# Side-chain chemistry at a nanobody interface with a gastropod CS domain

The chosen site on a CS domain-containing protein from Gastropoda posed a problem of mixed chemistry. Its strands and loops placed acidic, basic and hydrophobic side chains close together, so a binder had to cover nonpolar surface without leaving charged groups buried and unpaired. The binder was a 118-residue nanobody, numbered here sequentially and not by an antibody scheme. All structures and changes in binding were computed, and none was measured.

Target sequence: MADFEVPVVTSEDIDLTTARVALVVTGLQITKGIFKKAKPKNGTVDVVFGERSFEVTAEIKGKNGVPKIYKQTIKKLPGLIDKDACTVDYKKDQVILTLKKEEEGSWAVQLSQSGLEQSDD

Starting nanobody: QVQLVESGGGLVQPGGSLRLSCVASGFTSGLISWNWFRQAPGKEREFVAGVAALSGDAYYADSVKGRFTVSRDDAKNTVYLQMNSLKPEDTGVYYCKRIDLSTEETLWGQGTQVTVSS

In the starting model, CDR1 and CDR2 met target E59, framework F47 rested on target G65 and V66, and CDR3 lay across target D3, F4, T57, I69 and K71. Each step edited the incumbent, the best design so far, and was judged against it.

## D100V/E104V

The CDR3 edits D100V/E104V were predicted to weaken binding greatly. Binder D100 had only grazed target F4, whereas E104 had packed against F4 and K71. With both acids replaced by valine, no reliable pose emerged, so the loss could not be traced to a contact or to either edit. The starting design remained the incumbent.

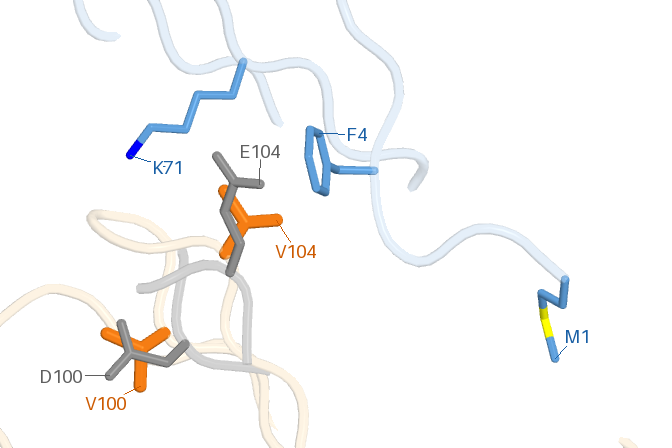
D100V/E104V near target M1, F4 and K71, with old side chains gray, new ones orange and target residues blue. Here and below, any dashes link polar atoms that lie close in one sampled model; the discussion ignores those that don't recur across predictions.

## S102N

With S102N in CDR3, the modelled interaction was essentially unchanged. Serine and asparagine both hydrogen-bonded to target K71 through the binder's backbone, which probably explained the indifference to this exchange. The edit was not kept.

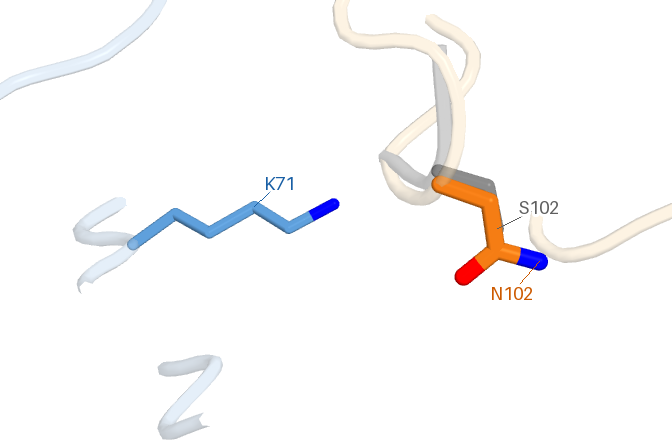
S102N beside target K71.

## L101R/E104L

The modelled interaction became much weaker with L101R/E104L, and the pair was discarded. In CDR3, L101 had packed on target F4, T57 and I69 and made a backbone hydrogen bond to K71, while E104 lay against F4 and K71. The variant could not be placed with confidence. Arginine may have suited the largely nonpolar patch poorly, but its effect was inseparable from that of E104L.

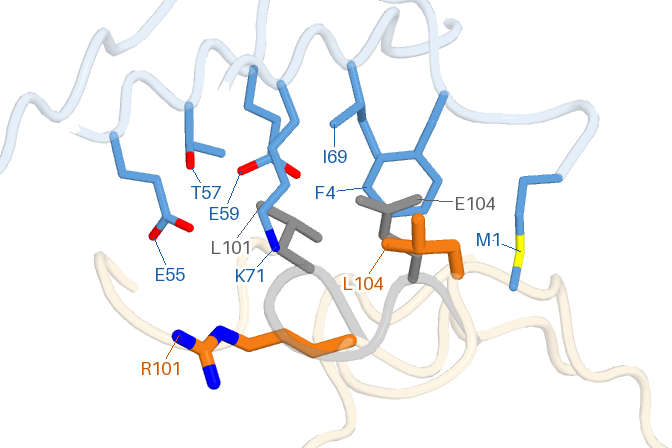
L101R/E104L laid onto the earlier pose, with target F4, T57, I69 and K71 among the residues drawn.

## S55K

S55K, in CDR2, was predicted to weaken binding and was dropped. The serine had brushed target T44, and the lysine found no stable partner. So small a change in contacts did little to explain the result.

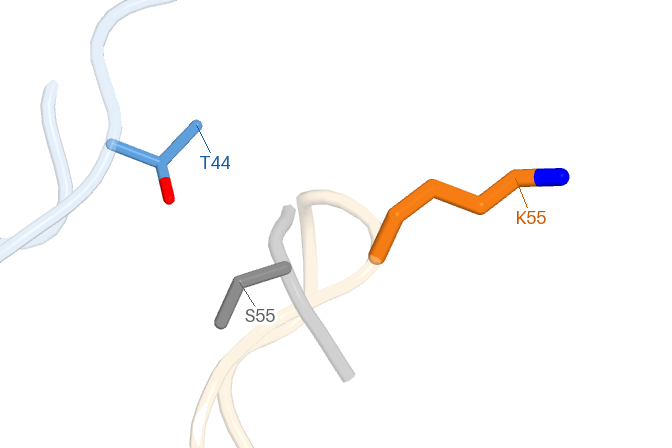
S55K near target T44.

## A52M/S102N

A52M/S102N strengthened the modelled interaction and became the incumbent. In CDR2, A52 had scarcely reached target E59, but the longer, flexible methionine packed along E59, I60 and K61. Binder Y59 also gained contact with target G65, and N102 retained the backbone bond to K71. Since S102N alone had been neutral, the gain most likely came from methionine covering surface beyond alanine's reach.

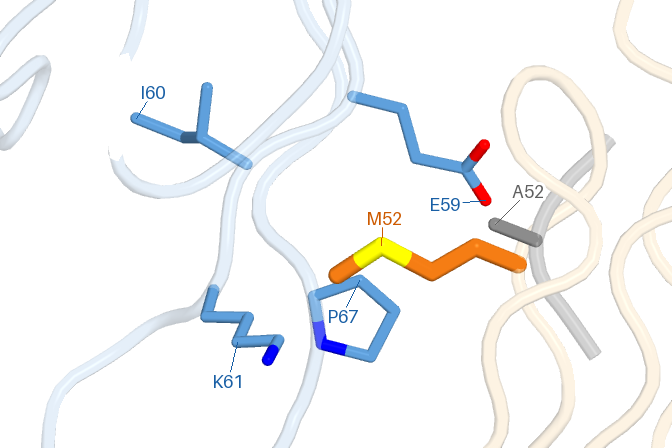
A52M against target E59, I60, K61 and P67.

## Y59W/T106L

Y59W/T106L left predicted binding about the same and was not adopted. In CDR2, tryptophan kept the tyrosine's packing on target K61 and P67 and hydrogen-bonded to the backbone of G65. In CDR3, leucine gave up the threonine's hydrogen bond to target D3, and binder M52, I99 and L101 each lost some packing. Gains and losses may have cancelled.

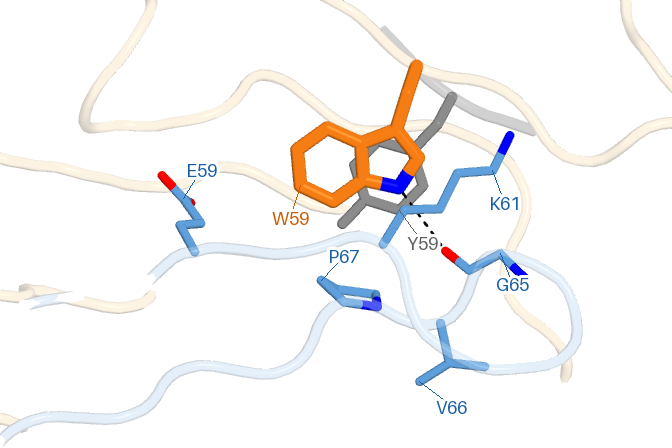
Y59W near target E59, K61, G65, V66 and P67.

## A58P

The CDR2 edit A58P made no appreciable difference to the modelled interaction. Neither alanine nor proline held a steady contact with the target. Packing shifted elsewhere and binder S33 lost its hydrogen bond to target E59, apparently at no net cost. The incumbent stood.

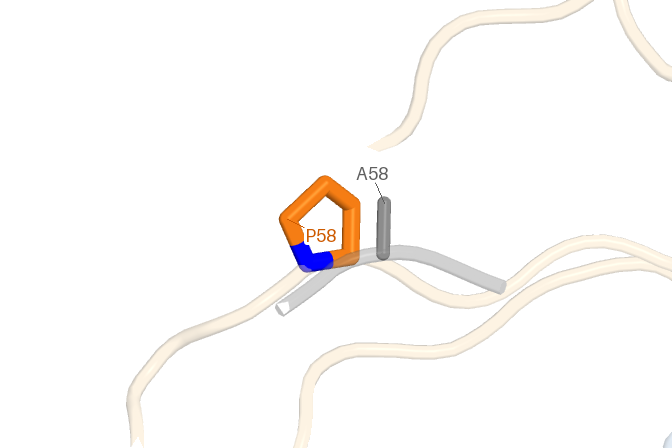
A58P, with no target residue close enough to be drawn.

## M52L/N102R

Predicted binding weakened with M52L/N102R, which was set aside. Leucine still packed on target E59 and K61 but touched P67 instead of I60. Arginine preserved the backbone bond to target K71 while putting another positive charge in its neighbourhood. Either the branched shape or the added charge could have been responsible.

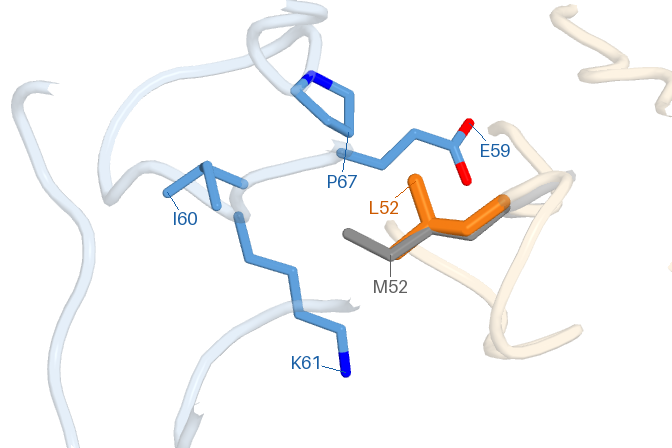
M52L beside target E59, I60, K61 and P67.

## L54I

L54I, in CDR2, weakened the modelled interaction and was rejected. Leucine had spread over target T44, D46, T57 and E59 and made a backbone hydrogen bond to E59. Isoleucine retained only the packing on T44, and binder M52 lost touch with target I60. As the two residues are isomers, shape was the likely cause: branching next to the backbone appeared to fit these strands poorly.

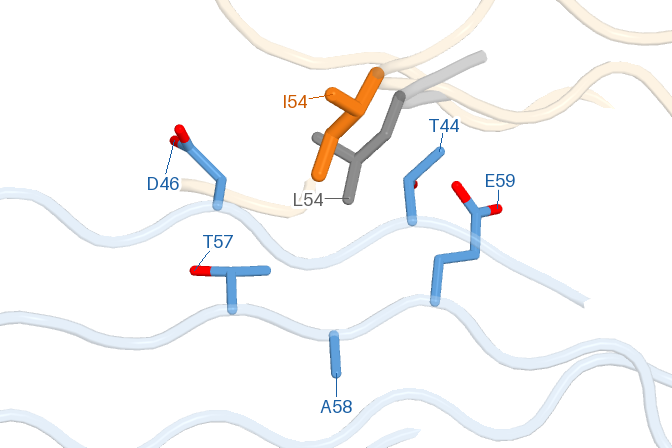
L54I over target T44, D46, T57, A58 and E59.

## S33G/L54I

S33G/L54I was predicted to weaken binding severely and was not carried forward. Glycine removed the CDR1 hydroxyl that had bonded to target E59, and isoleucine again displaced the broadly packed L54. No dependable pose was obtained. The loss exceeded that from L54I alone, suggesting that glycine added to it, perhaps by further loosening the hold on E59.

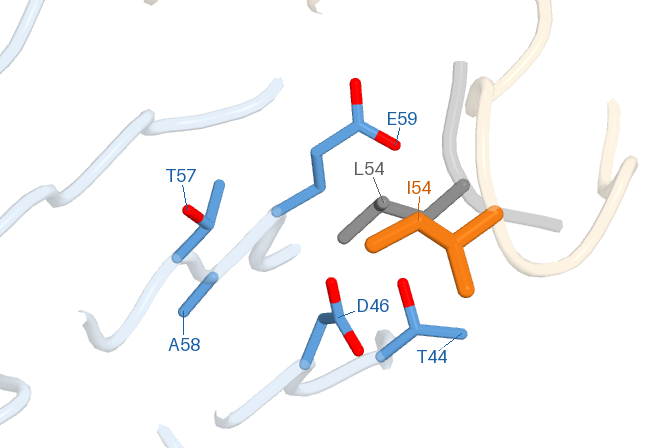
L54I from this pair, with target T44, D46, T57, A58 and E59.

## S33K

The modelled interaction was far weaker with S33K, so serine stayed. Lysine might have paired with target E59, but it lay against I69 instead, and the serine's hydrogen bond disappeared. Despite some new packing elsewhere, binder F47 and Y59 both lost contact with target G65. An unpaired charge beside a hydrophobic residue was a plausible source of the penalty.

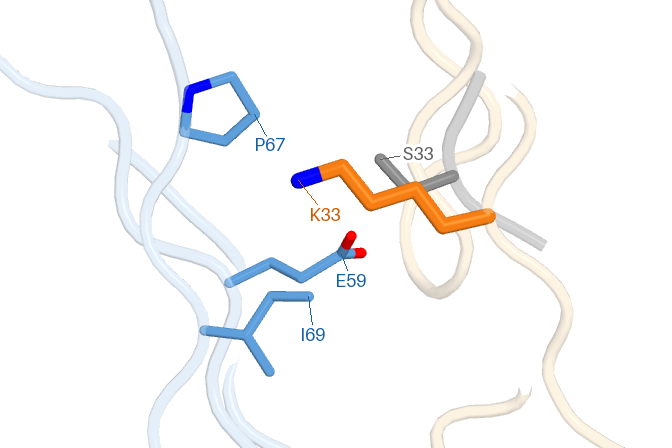
S33K among target E59, P67 and I69.

## L54P/L101Q

L54P/L101Q caused a large drop in predicted binding and was abandoned. Both leucines had combined broad packing with a backbone hydrogen bond, L54 to target E59 and L101 to target K71. Proline lacks a backbone NH and glutamine is polar, so either could have been disruptive. Without a trustworthy pose, the contacts could not decide the matter.

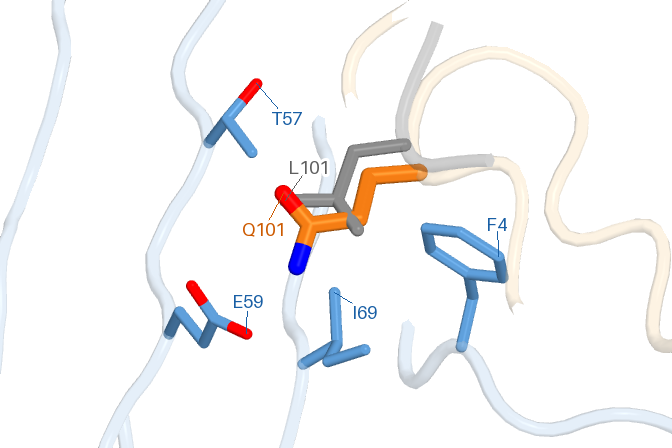
L101Q laid onto the earlier pose, near target F4, T57, E59 and I69.

## I99K/N102P

With the CDR3 edits I99K/N102P, the modelled interaction weakened sharply, and the incumbent was retained. I99 had packed on target D3, F4 and I69, and the backbone of N102 had bonded to K71. The variant's placement was uncertain. Lysine may have intruded on nonpolar packing, or proline may have disturbed a backbone bond that serine, asparagine and arginine had all supported.

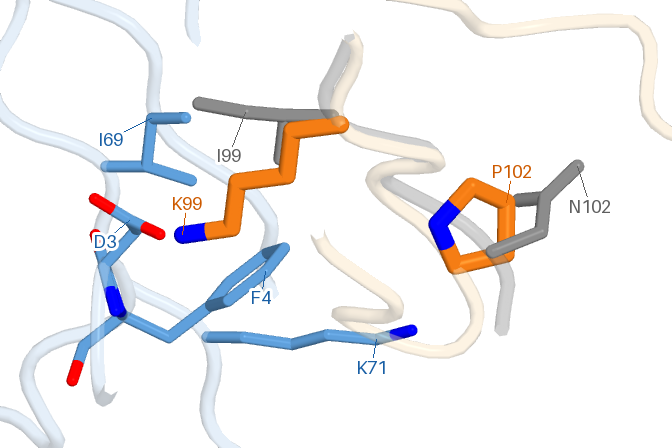
I99K/N102P laid onto the earlier pose, near target D3, F4, I69 and K71.

## L31R

L31R, in CDR1, was predicted to strengthen binding and gave a new incumbent. Leucine had made no lasting contact, whereas arginine formed salt bridges with target D46 and E55, and both packed on and hydrogen-bonded to T57. Its long, positively charged side chain suited this acidic patch. Those contacts apparently outweighed the nearby like charge of target K71, the loss of binder S33's bond to E59 and the loss of M52's packing on I60.

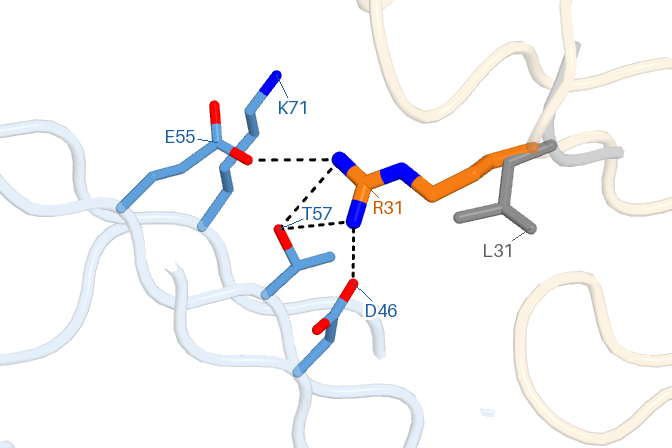
L31R near target D46, E55, T57 and K71.

## R31Q

R31Q weakened the modelled interaction, and arginine was kept. Glutamine, shorter and uncharged, held none of the contacts with target D46, E55 and T57. Binder S33 recovered its bond to target E59, but this did not compensate. Position 31 therefore seemed to need charge and reach beyond simple polarity.

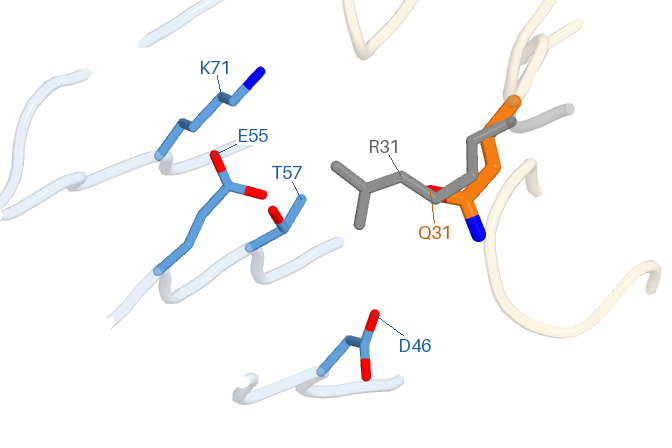
R31Q near target D46, E55, T57 and K71.

## S33Q

The modelled interaction grew stronger with S33Q, which joined the incumbent. Serine by then made only marginal contact with target E59. Glutamine restored the hydrogen bond and also packed on target I69, while binder L54 gained packing on D46 and L101 on E59. A longer, neutral hydrogen-bond donor appeared to serve both the acid and its hydrophobic neighbour.

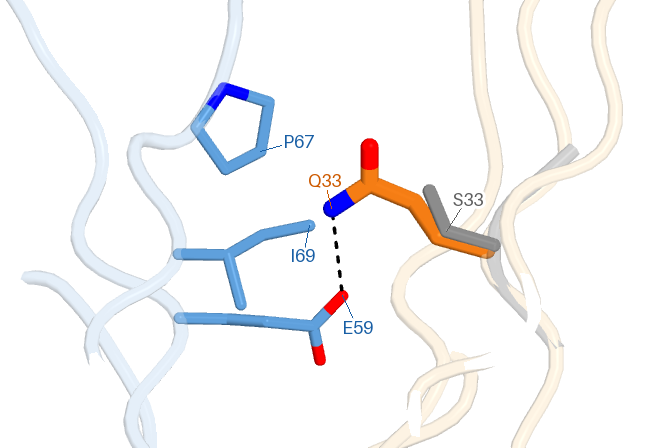
S33Q among target E59, P67 and I69.

## Q33L/D100N

Q33L/D100N was predicted to weaken binding and was not retained. Leucine packed on target P67 and I69 but could not hydrogen-bond to E59. Binder M52 also lost packing on E59, and L54 on D46. N100, like the aspartate, only skimmed target F4. The contacts pointed toward position 33, although the lost charge at position 100 could have contributed.

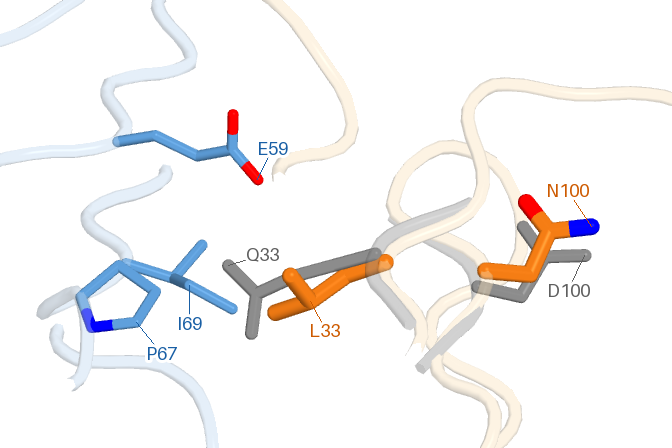
Q33L/D100N, with target E59, P67 and I69.

## E104M

Predicted binding held roughly level with E104M, and the incumbent stayed. Methionine preserved the glutamate's packing on target F4 and K71 but gave up the salt bridge it had by then formed with K71. Binder L101 also lost contact with F4. The charge at position 104 thus seemed dispensable when a long side chain remained.

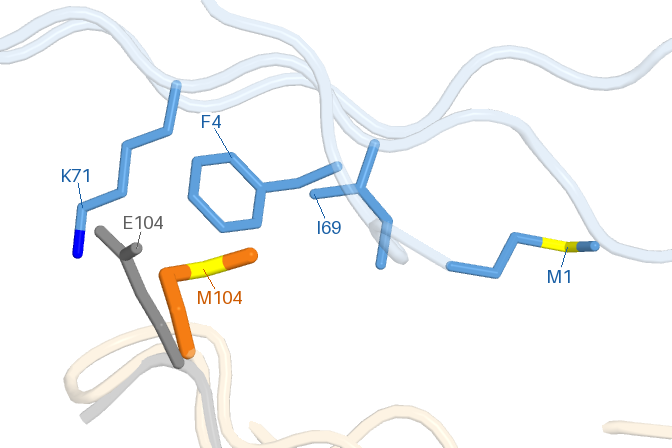
E104M near target M1, F4, I69 and K71.

## Q33I

Q33I made the modelled interaction much weaker and was discarded. Isoleucine packed on target E59 and I69 without supplying glutamine's hydrogen bond, and binder L54 lost contact with target D46 and A58. Covering a carboxylate with a branched hydrocarbon probably left it short of a polar partner.

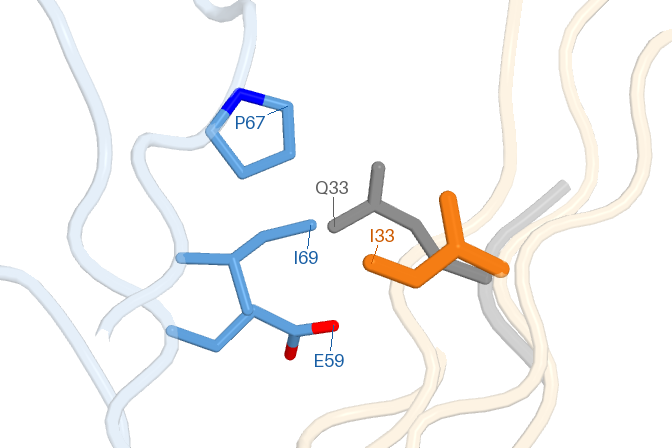
Q33I among target E59, P67 and I69.

## The resulting design

The best design carried L31R/S33Q/A52M/S102N. Its interface was modelled with confidence, and it was predicted to bind much more strongly than the starting nanobody.

Final sequence: QVQLVESGGGLVQPGGSLRLSCVASGFTSGRIQWNWFRQAPGKEREFVAGVMALSGDAYYADSVKGRFTVSRDDAKNTVYLQMNSLKPEDTGVYYCKRIDLNTEETLWGQGTQVTVSS

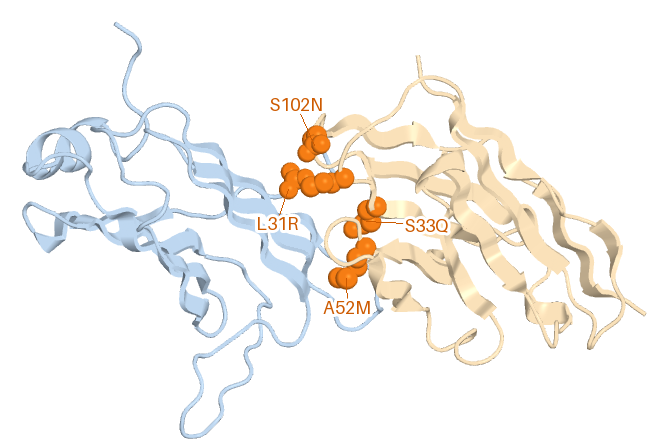
The whole final complex, with the target pale blue, the binder pale orange and side chains that differ from the start as orange spheres.

## What the predictions favored at this site

The predictions favored arginine at binder position 31, reaching target D46 and E55, and a neutral hydrogen-bond donor at 33, best glutamine, spanning target E59 and I69. They favored methionine at 52, along target E59, K61 and P67, and leucine at 54, across the strand surface around T44 and T57.

In CDR3, hydrophobic I99 and L101 covered target F4 and I69, and the backbone at 101 and 102 bonded to K71, though the evidence for keeping those two hydrophobic side chains came only from paired edits. Serine or asparagine served at 102, and glutamate or methionine at 104. Binder F47, A53 and K97 held contacts with target G65/V66, E59 and D3 respectively, but were never varied.

The predictions disfavored glutamine at 31, lysine or isoleucine at 33, isoleucine at 54 and lysine at 55. Less certainly, they argued against proline at 54 or 102 and polar or charged residues at 99 or 101. Overall, they favored added charge where it reached an opposite charge, and nonpolar packing that left the hydrogen bonds to target E59 and K71 intact.